Scientist: A phenylalanine in a loop near the C terminus marks this site on our target, a DeoR family transcriptional regulator from Sulfobacillus thermosulfidooxidans.

The target sequence: MNQDLRRARIVDIIMKNSAVKVEELAHELHASLATIRRDLTYLEKQGQILRTFGGAVSVPSSTELSLQKRALTHLEAKNRIAQASLPLLLTSQSVILDAGTTTGCLARLIPNDVSLTVITNGLNILMDLAYQDQIDLIALGGSLRHLNQAFIGDSAIMQLQTYHVDTCFLGAFGLDPGVGLTSPTAPQAYLKRKMAEAANKVYILADSSKFSVSFPHVTPLPHGVTVITEKAVDSTTAKKFHDRHWNIVSAAEFVDANHEGSA

The starting binder, a nanobody numbered sequentially along its chain: QWQLVESGGGLVQAGGSLRLSCTASGRTLSDSMIGWYRQTAGNEREWVAFIFGDVVIDYADSVKGRFTISRDNAKNTVYLQMNSLKPEDTAVYYCARITARIGRGDLTYRWGQGTPVTVSS

In silico complex, binder last:
């Protein structure tokens, strides 16, 4: 059984049983304790499970979807958010695009005649922009996290500390206004913090489904961060973000159907 | 059908101030992205500032610290306060509602007629 297949089986077993011990996994999968411990360390680093003493448990309230699955989830909302963010990007000379599917939608909207410096850790964003000759494209390197196709770790942070940019566009795994910006793993949360610190302006691109989702690792962000979302924002949600000293704006009126073009 | 109308342009001495207004008829601006642009003869329109909602504001580097964009939703009007004017600020100033069509990578603009500003040395 190859490593990828064994790791998928481990996740399935943990999800079915809610909790397992290393010895149980080793027995069922016919693998050494050292192999299973290494697999569990990897899966925890990916945010797919939580380690316990002697084993692992399922992540009980939030499960991270792969980048490919997230790219198809709430696609209309992500496109609206990306379109409303485009003028904020185009008035910048330098931007950070955090890895993600919503930020990926924004990257794909960049016109081919625009001169811009783009710093990103997103493999999908690097691939989409690779043939855009007018973009000064800077890859943040490091360890690739396969589930969301993002580079993370100390190398990315060290590179980032040598830059200061006009605008940072962050993605979100969870954005419950009572908790803030949250990620499945600590390295992801920390990298988002360093991205925000490197920019004069910070936007979080998040569809409204993220407002009821939290993950274990909080990214603390300063006052004045702006959330861009797809739907009109009710007064309760707006108040909660305002209590955090964050702004929230809606893309609801930004994307027009063709009826505006005749006047 | 609806229109944007700029006003408040004119002739001013260097170091002076003007306040431009952009007022809409037939559409509420309060949720819109509104930008100010300027154009000199023979050149493309240059972005000056925008406001999105009440709180997302940005300026071109050439005007930061001198120009202030704001809106008054009760009057359905966006303002551009221009202080410490320089001769190089001489241009026709336009406001625009900025939108996009679904699935397109370019912006759509609904322009006003423009208001001329002349800054004499």
């Amino acid at each position: 059984m190859n490593q990828d297949l064994r790791r998928a089986r481990i996740v399935d077993i943990i999800m079915k049983n809610s909790a397992v011990k290393v010895e149980e996994l080793a027995h069922e999968l016919h693998a050494s304790l050292a192999t299973i411990r290494r697999d569990l360390t990897y899966l925890e680093k990916q945010g797919q499970i939580l380690r316990t003493f002697g084993g692992a448990v399922s992540v009980p309230s939030s499960t991270e979807l792969s980048l490919q699955k997230r790219a198809l989830t709430h696609l209309e909302a992500k496109n609206r958010i990306a379109q409303a963010s485009l003028p904020l990007l185009l008035t910048s000379q330098s931007v950070i695009l955090d890895a993600g599917t919503t930020t990926g939608c924004l990257a794909r909207l960049i016109p081919n005649d625009v001169s811009l410096t783009v710093i990103t850790n997103g493999l999908n964003i690097l691939m989409d922009l690779a043939y855009q000759d007018q973009i000064d494209l800077i890859a943040l390197g490091g360890s690739l996290r396969h589930l969301n196709q993002a580079f993370i770790g100390d190398s990315a942070i060290m590179q980032l500390q040598t830059y200061h940019v006009d605008t940072c566009f962050l993605g979100a795994f969870g954005l419950d206004p009572g908790v803030g910006l949250t990620s499945p793993t600590a390295p992801q949360a920390y990298l988002k913090r360093k991205m925000a610190e490197a920019a004069n302006k910070v936007y979080i691109l998040a569809d409204s489904s993220k407002f009821s989702v939290s993950f274990p690792h909080v990214t603390p962000l300063p006052h004045g961060v702006t959330v861009i979302t797809e739907k009109a924002v009710d007064s309760t949600t707006a108040k909660k973000f305002h209590d955090r000293h964050w702004n929230i704006v809606s893309a609801a009126e930004f994307v027009d159907a063709n009826h505006e073009g005749s006047a | 059908q609806w229109q944007l109308v700029e006003s408040g342009g004119g002739l001013v001495q260097a170091g002076g101030s003007l306040r431009l207004s952009c007022t809409a008829s037939g559409r509420t601006l309060s949720d819109s992205m509104i930008g100010w642009y300027r154009q000199t003869a023979g050149n493309e329109r240059e972005w000056v500032a925008f406001i999105f909602g009440d709180v997302v504001i940005d300026y071109a580097d050439s005007v930061k610290g001198r120009f202030t964009i704001s809106r008054d939703n009760a009057k359905n009007t966006v303002y551009l306060q221009m202080n410490s004017l320089k001769p190089e600020d001489t241009a026709v100033y336009y406001c625009a509602r900025i939108t996009a069509r679904i699935g397109r990578g370019d912006l759509t603009y609904r322009w006003g007629q423009g208001t001329p500003v002349t800054v004499s040395s």

Colleague: The structures and outcomes here are all computed, with no measurements behind them. Each round mutates the best binder so far, the incumbent.

Scientist: Binder Arg97, in CDR3, hydrogen-bonds to the target's Glu253 backbone and forms a salt bridge with Glu260. How would R97Y fare?

Colleague: Likely worse than the start, which stays. Tyrosine only grazes Glu253, and binder Arg27 also loses its bridge to Glu260, suggesting the positive charge matters.

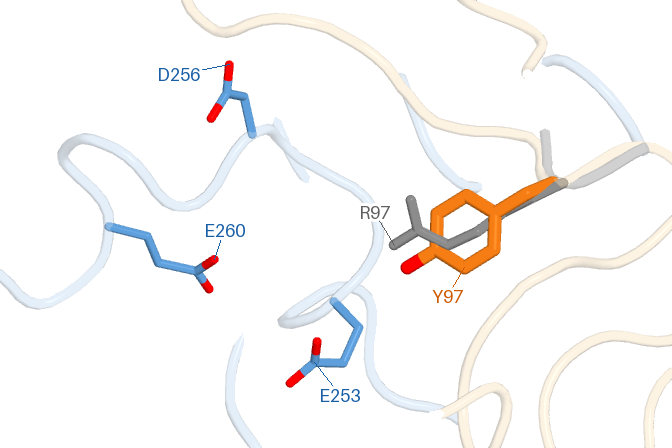
R97Y near Glu253, Asp256 and Glu260, with the old side chain gray, the new orange and target residues blue. Each close-up shows one of several predicted models, with close polar atoms joined by dashes; the text goes by what most predictions agree on, which may be fewer bonds.

Scientist: Binder Asp58 pairs with target Lys201, while binder Ala100 touches target Gln83 and Phe254 and bonds backbone to backbone with Phe254 and Asp256. Will D58E with A100V bind worse?

Colleague: Yes, far worse in prediction. No reliable pose emerges, and neither mutation can be singled out.

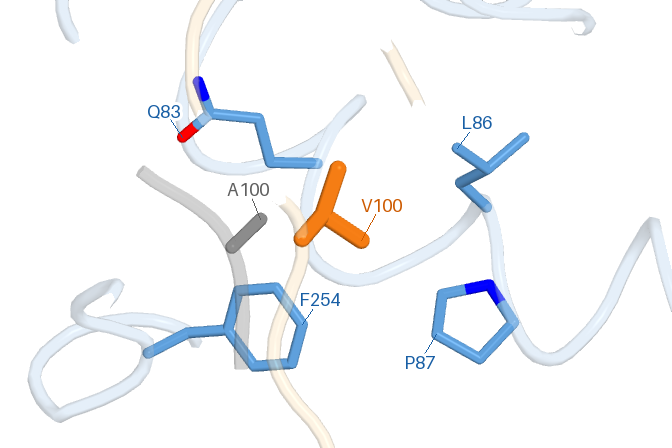
A100V beside target Gln83, Leu86, Pro87 and Phe254.

Scientist: Binder Phe50, in CDR2, rests against helical target residues Leu88 and Thr91. Is F50Y stronger or weaker?

Colleague: Neither; predicted binding is about equal, so phenylalanine stays. Tyrosine keeps that packing and hydrogen-bonds to Thr91, apparently without net benefit.

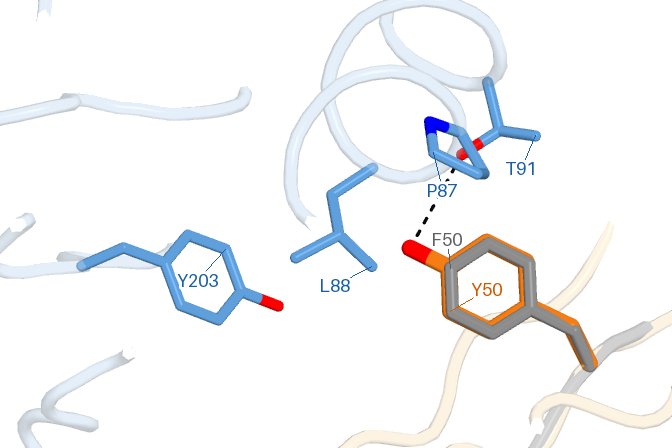
F50Y beside target Pro87, Leu88, Thr91 and Tyr203.

Scientist: Were that ring replaced through F50T, how would the binder fare?

Colleague: Likely worse. Threonine makes no lasting contact, and binder Val56 loses target Tyr203, Thr226 and Val249. The ring may help seat CDR2.

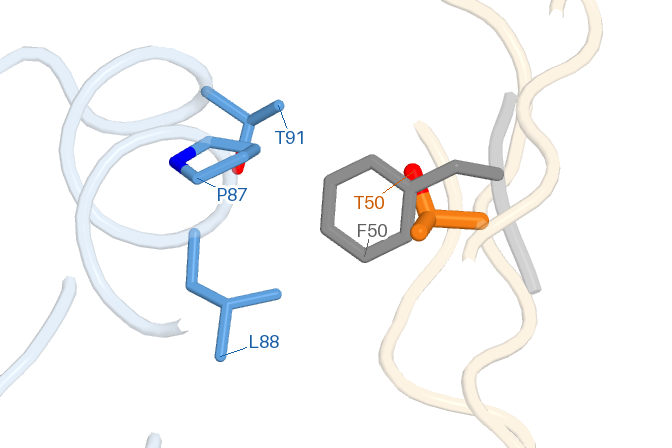
F50T with target Pro87, Leu88 and Thr91.

Scientist: Binder Val55, also in CDR2, leans on Asn247 in a target strand. Is V55G going to bind worse?

Colleague: Yes, it is predicted to be far worse, with no dependable placement. Glycine removes the contacting side chain and may loosen the loop.

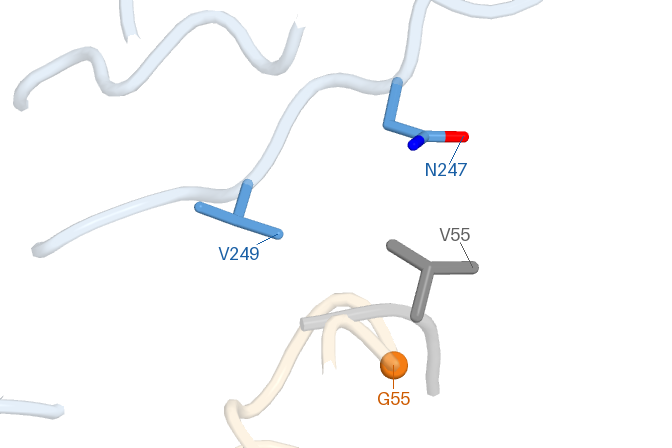
V55G laid onto the earlier design's pose, near target Asn247 and Val249.

Scientist: Binder Ile98, in CDR3, lies against target Phe254, that loop phenylalanine. Stronger or weaker with I98L?

Colleague: Weaker, as modelled. Leucine merely brushes target Pro87 and Phe254, and binder Ala100 loses its Phe254 packing and Asp256 backbone bond. Despite new contacts elsewhere, isoleucine's shape seems to fit better.

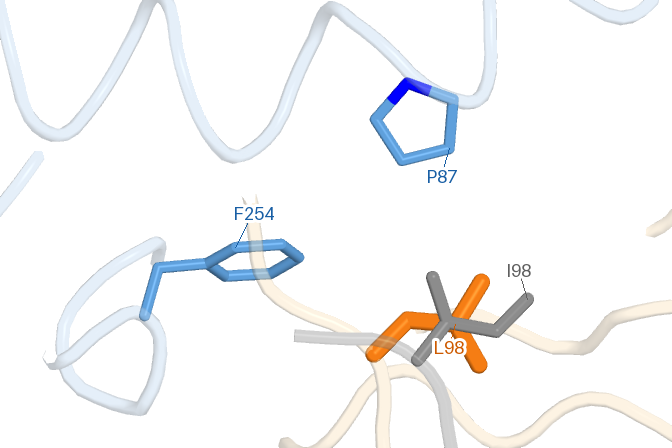
I98L beside target Pro87 and Phe254.

Scientist: Back at binder Phe50, over target Leu88 and Thr91, how would F50N do?

Colleague: Likely far worse, with no trustworthy pose. A small polar amide presumably cannot replace the ring's hydrophobic packing.

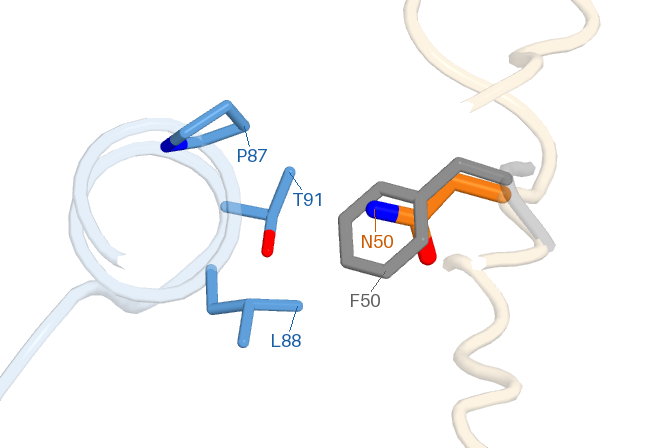
F50N with target Pro87, Leu88 and Thr91.

Scientist: D58N removes the binder charge that pairs with target Lys201. Will binding suffer?

Colleague: No, it is predicted to improve, making this the incumbent. Asn58 hydrogen-bonds to target Thr91 and Lys201, and binder Phe50 gains target Pro87. A neutral amide may cost less to bury than a carboxylate.

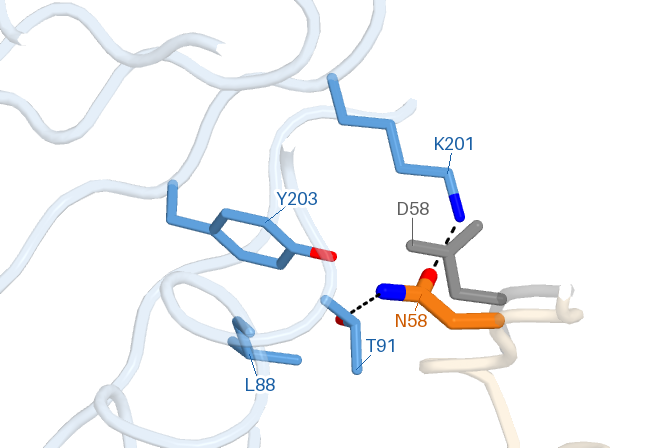
D58N among target Leu88, Thr91, Lys201 and Tyr203.

Scientist: In CDR3, Ile102 touches target Val255, while binder Thr108 has no regular partner. Is I102D with T108Y stronger or weaker?

Colleague: Stronger in prediction, and both carry forward. Asp102 still touches Val255, and Tyr108 stays unengaged. These contacts don't explain the gain, and neither mutation earns sole credit.

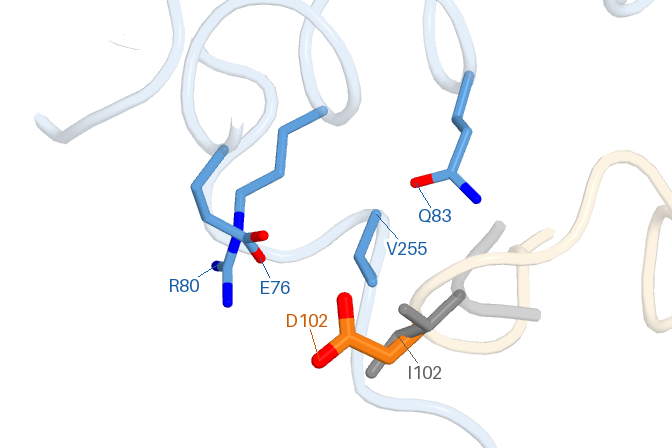
I102D near target Glu76, Arg80, Gln83 and Val255.

Scientist: Binder Phe50 now covers target Pro87, Leu88 and Thr91, and binder Arg101 bonds through its backbone to target Gln83. How would F50W with R101T compare?

Colleague: Likely far worse. Tryptophan keeps Leu88 and hydrogen-bonds to Thr91, but loses packing against Pro87 and Thr91. Threonine keeps the backbone bond. The larger ring may fit poorly, though this round cannot separate the mutations.

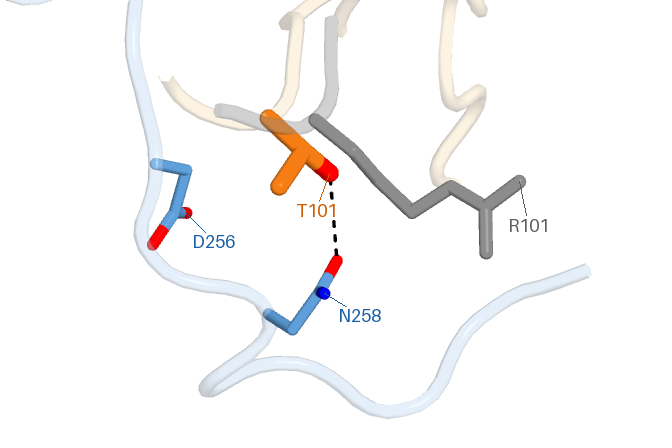
R101T near target Asp256 and Asn258.

Scientist: Binder Tyr109, in CDR3, has no persistent target contact. Does Y109R bind worse?

Colleague: No, about equally by prediction, so tyrosine remains. Arginine finds no partner either, which probably explains the indifference.

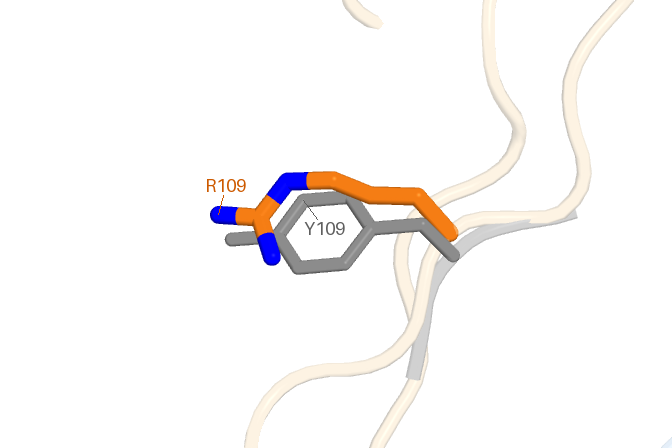
Y109R, with no target residue close enough to draw.

Scientist: Binder Thr99, in CDR3, sits against target Phe254. Which word suits T99S, stronger or weaker?

Colleague: Stronger, as computed, and it becomes the incumbent. Serine trades that packing for a hydrogen bond to target Asp256, whose backbone also gains a bond with that of binder Asp102. Losing the methyl may let the loops settle together.

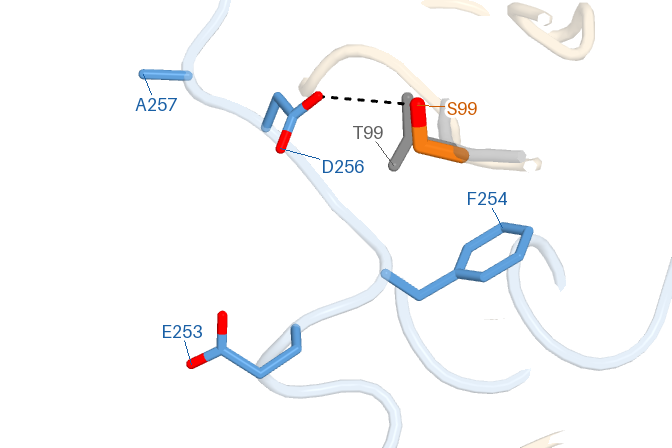
T99S beside target Glu253, Phe254, Asp256 and Ala257.

Scientist: How would R101P fare, where the binder's backbone bonds to target Gln83?

Colleague: Likely worse. Proline only skims target Val255, Asp256 and Ala257. The Gln83 bond disappears, as does binder Asp102's backbone bond to Asp256. Proline's rigidity and missing amide hydrogen are plausible causes.

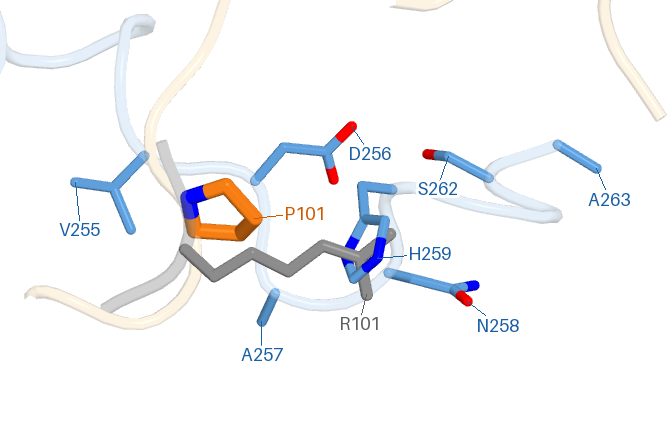
R101P near target Val255, Asp256, Ala257 and Asn258.

Scientist: Binder Leu107, in CDR3, nestles against target Leu86, Pro87 and Phe254. Will L107S bind worse?

Colleague: Yes, the predicted loss is large. Serine hardly reaches Leu86 and Pro87, and binder Val56 loses its strand contacts. Leucine's nonpolar bulk probably ties the target's helix and loop into one binding surface.

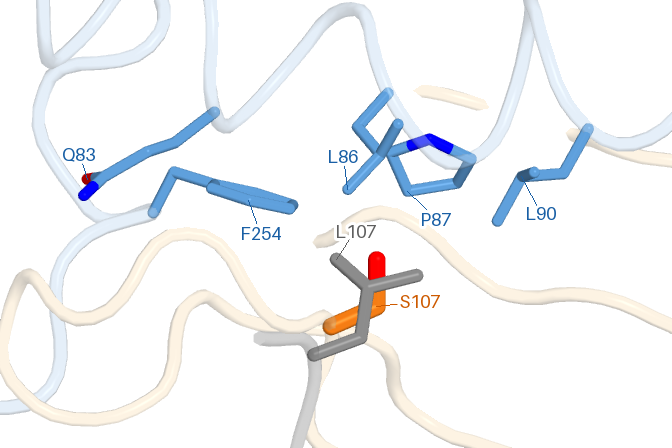
L107S among target Leu86, Pro87, Leu90 and Phe254.

Scientist: Binder Phe52, in CDR2, contacts target Ala84 and Val249. Binder Asp102, though near the target's like-charged Glu76, now pairs with Arg80, touches Val255 and bonds through its backbone to Asp256 and Asn258. Is F52L with D102G stronger or weaker?

Colleague: Far weaker in prediction. Leucine keeps only Val249, and glycine holds nothing steadily. Lost packing and lost polar contacts could both contribute.

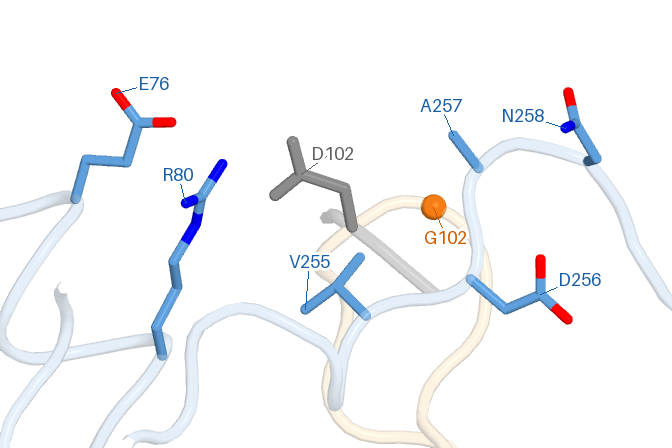
D102G near target Glu76, Arg80, Val255, Asp256 and Asn258.

Scientist: And how would F52L alone fare, replacing the ring against target Ala84 and Val249?

Colleague: Likely worse, though less so than the pair, suggesting D102G adds harm. Leucine again misses Ala84, and binder Asp102 loses its bonds to target Arg80 and Asp256. The ring may help position the wider interface.

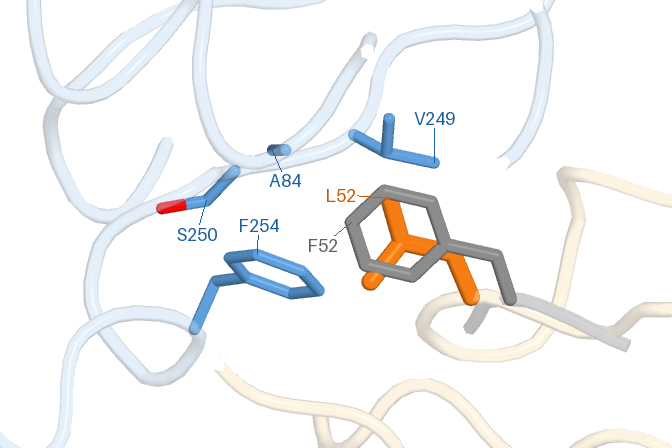
F52L beside target Ala84, Val249, Ser250 and Phe254.

Scientist: Binder Asp31, in CDR1, touches target Glu253, and CDR3's Arg104 bonds through its backbone to target Gln83. Is D31N with R104Y going to bind worse?

Colleague: No, it is expected to bind about equally, so the incumbent stands. Those contacts persist, apparently needing neither original side chain.

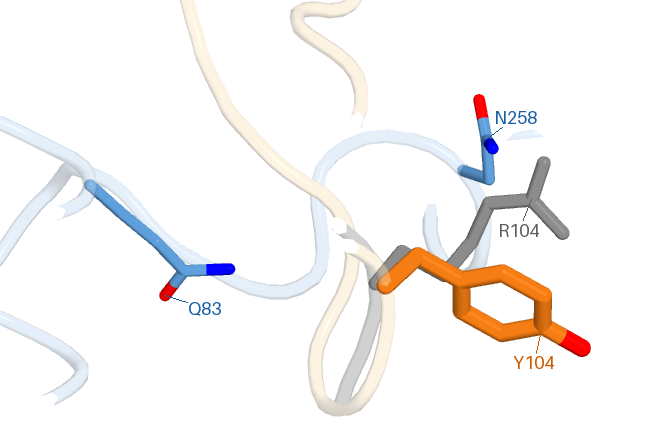
R104Y near target Gln83 and Asn258.

Scientist: Which design ranks best overall?

Colleague: The one carrying D58N, T99S, I102D and T108Y, predicted to bind far better than the start, with a confidently modelled interface.

Its sequence: QWQLVESGGGLVQAGGSLRLSCTASGRTLSDSMIGWYRQTAGNEREWVAFIFGDVVINYADSVKGRFTISRDNAKNTVYLQMNSLKPEDTAVYYCARISARDGRGDLYYRWGQGTPVTVSS

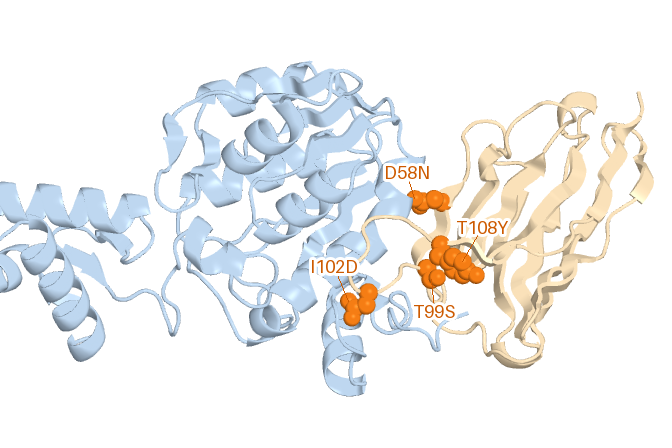
The final complex, with the target pale blue, the binder pale orange and side chains differing from the start as orange spheres.

Scientist: So what does this target want from a binder?

Colleague: The predictions favor closely fitted hydrophobic packing. In CDR2, that means phenylalanine or tyrosine at 50 against target Leu88 and Thr91, phenylalanine at 52 across target Ala84 and Val249, and valine at 55. In CDR3, Ile98, Ala100 and Leu107 gather around target Phe254.

Around that core, they favor polar binder residues: neutral Asn58 facing target Lys201, Arg97 and Ser99 facing the acidic loop around target Asp256, and probably Asp102 near target Arg80. Binder positions 31, 104 and 109 appear tolerant of the changes tried.

They disfavor shrinking or reshaping the hydrophobic side chains, replacing Arg97 with tyrosine, and placing glycine at 55 or proline at 101.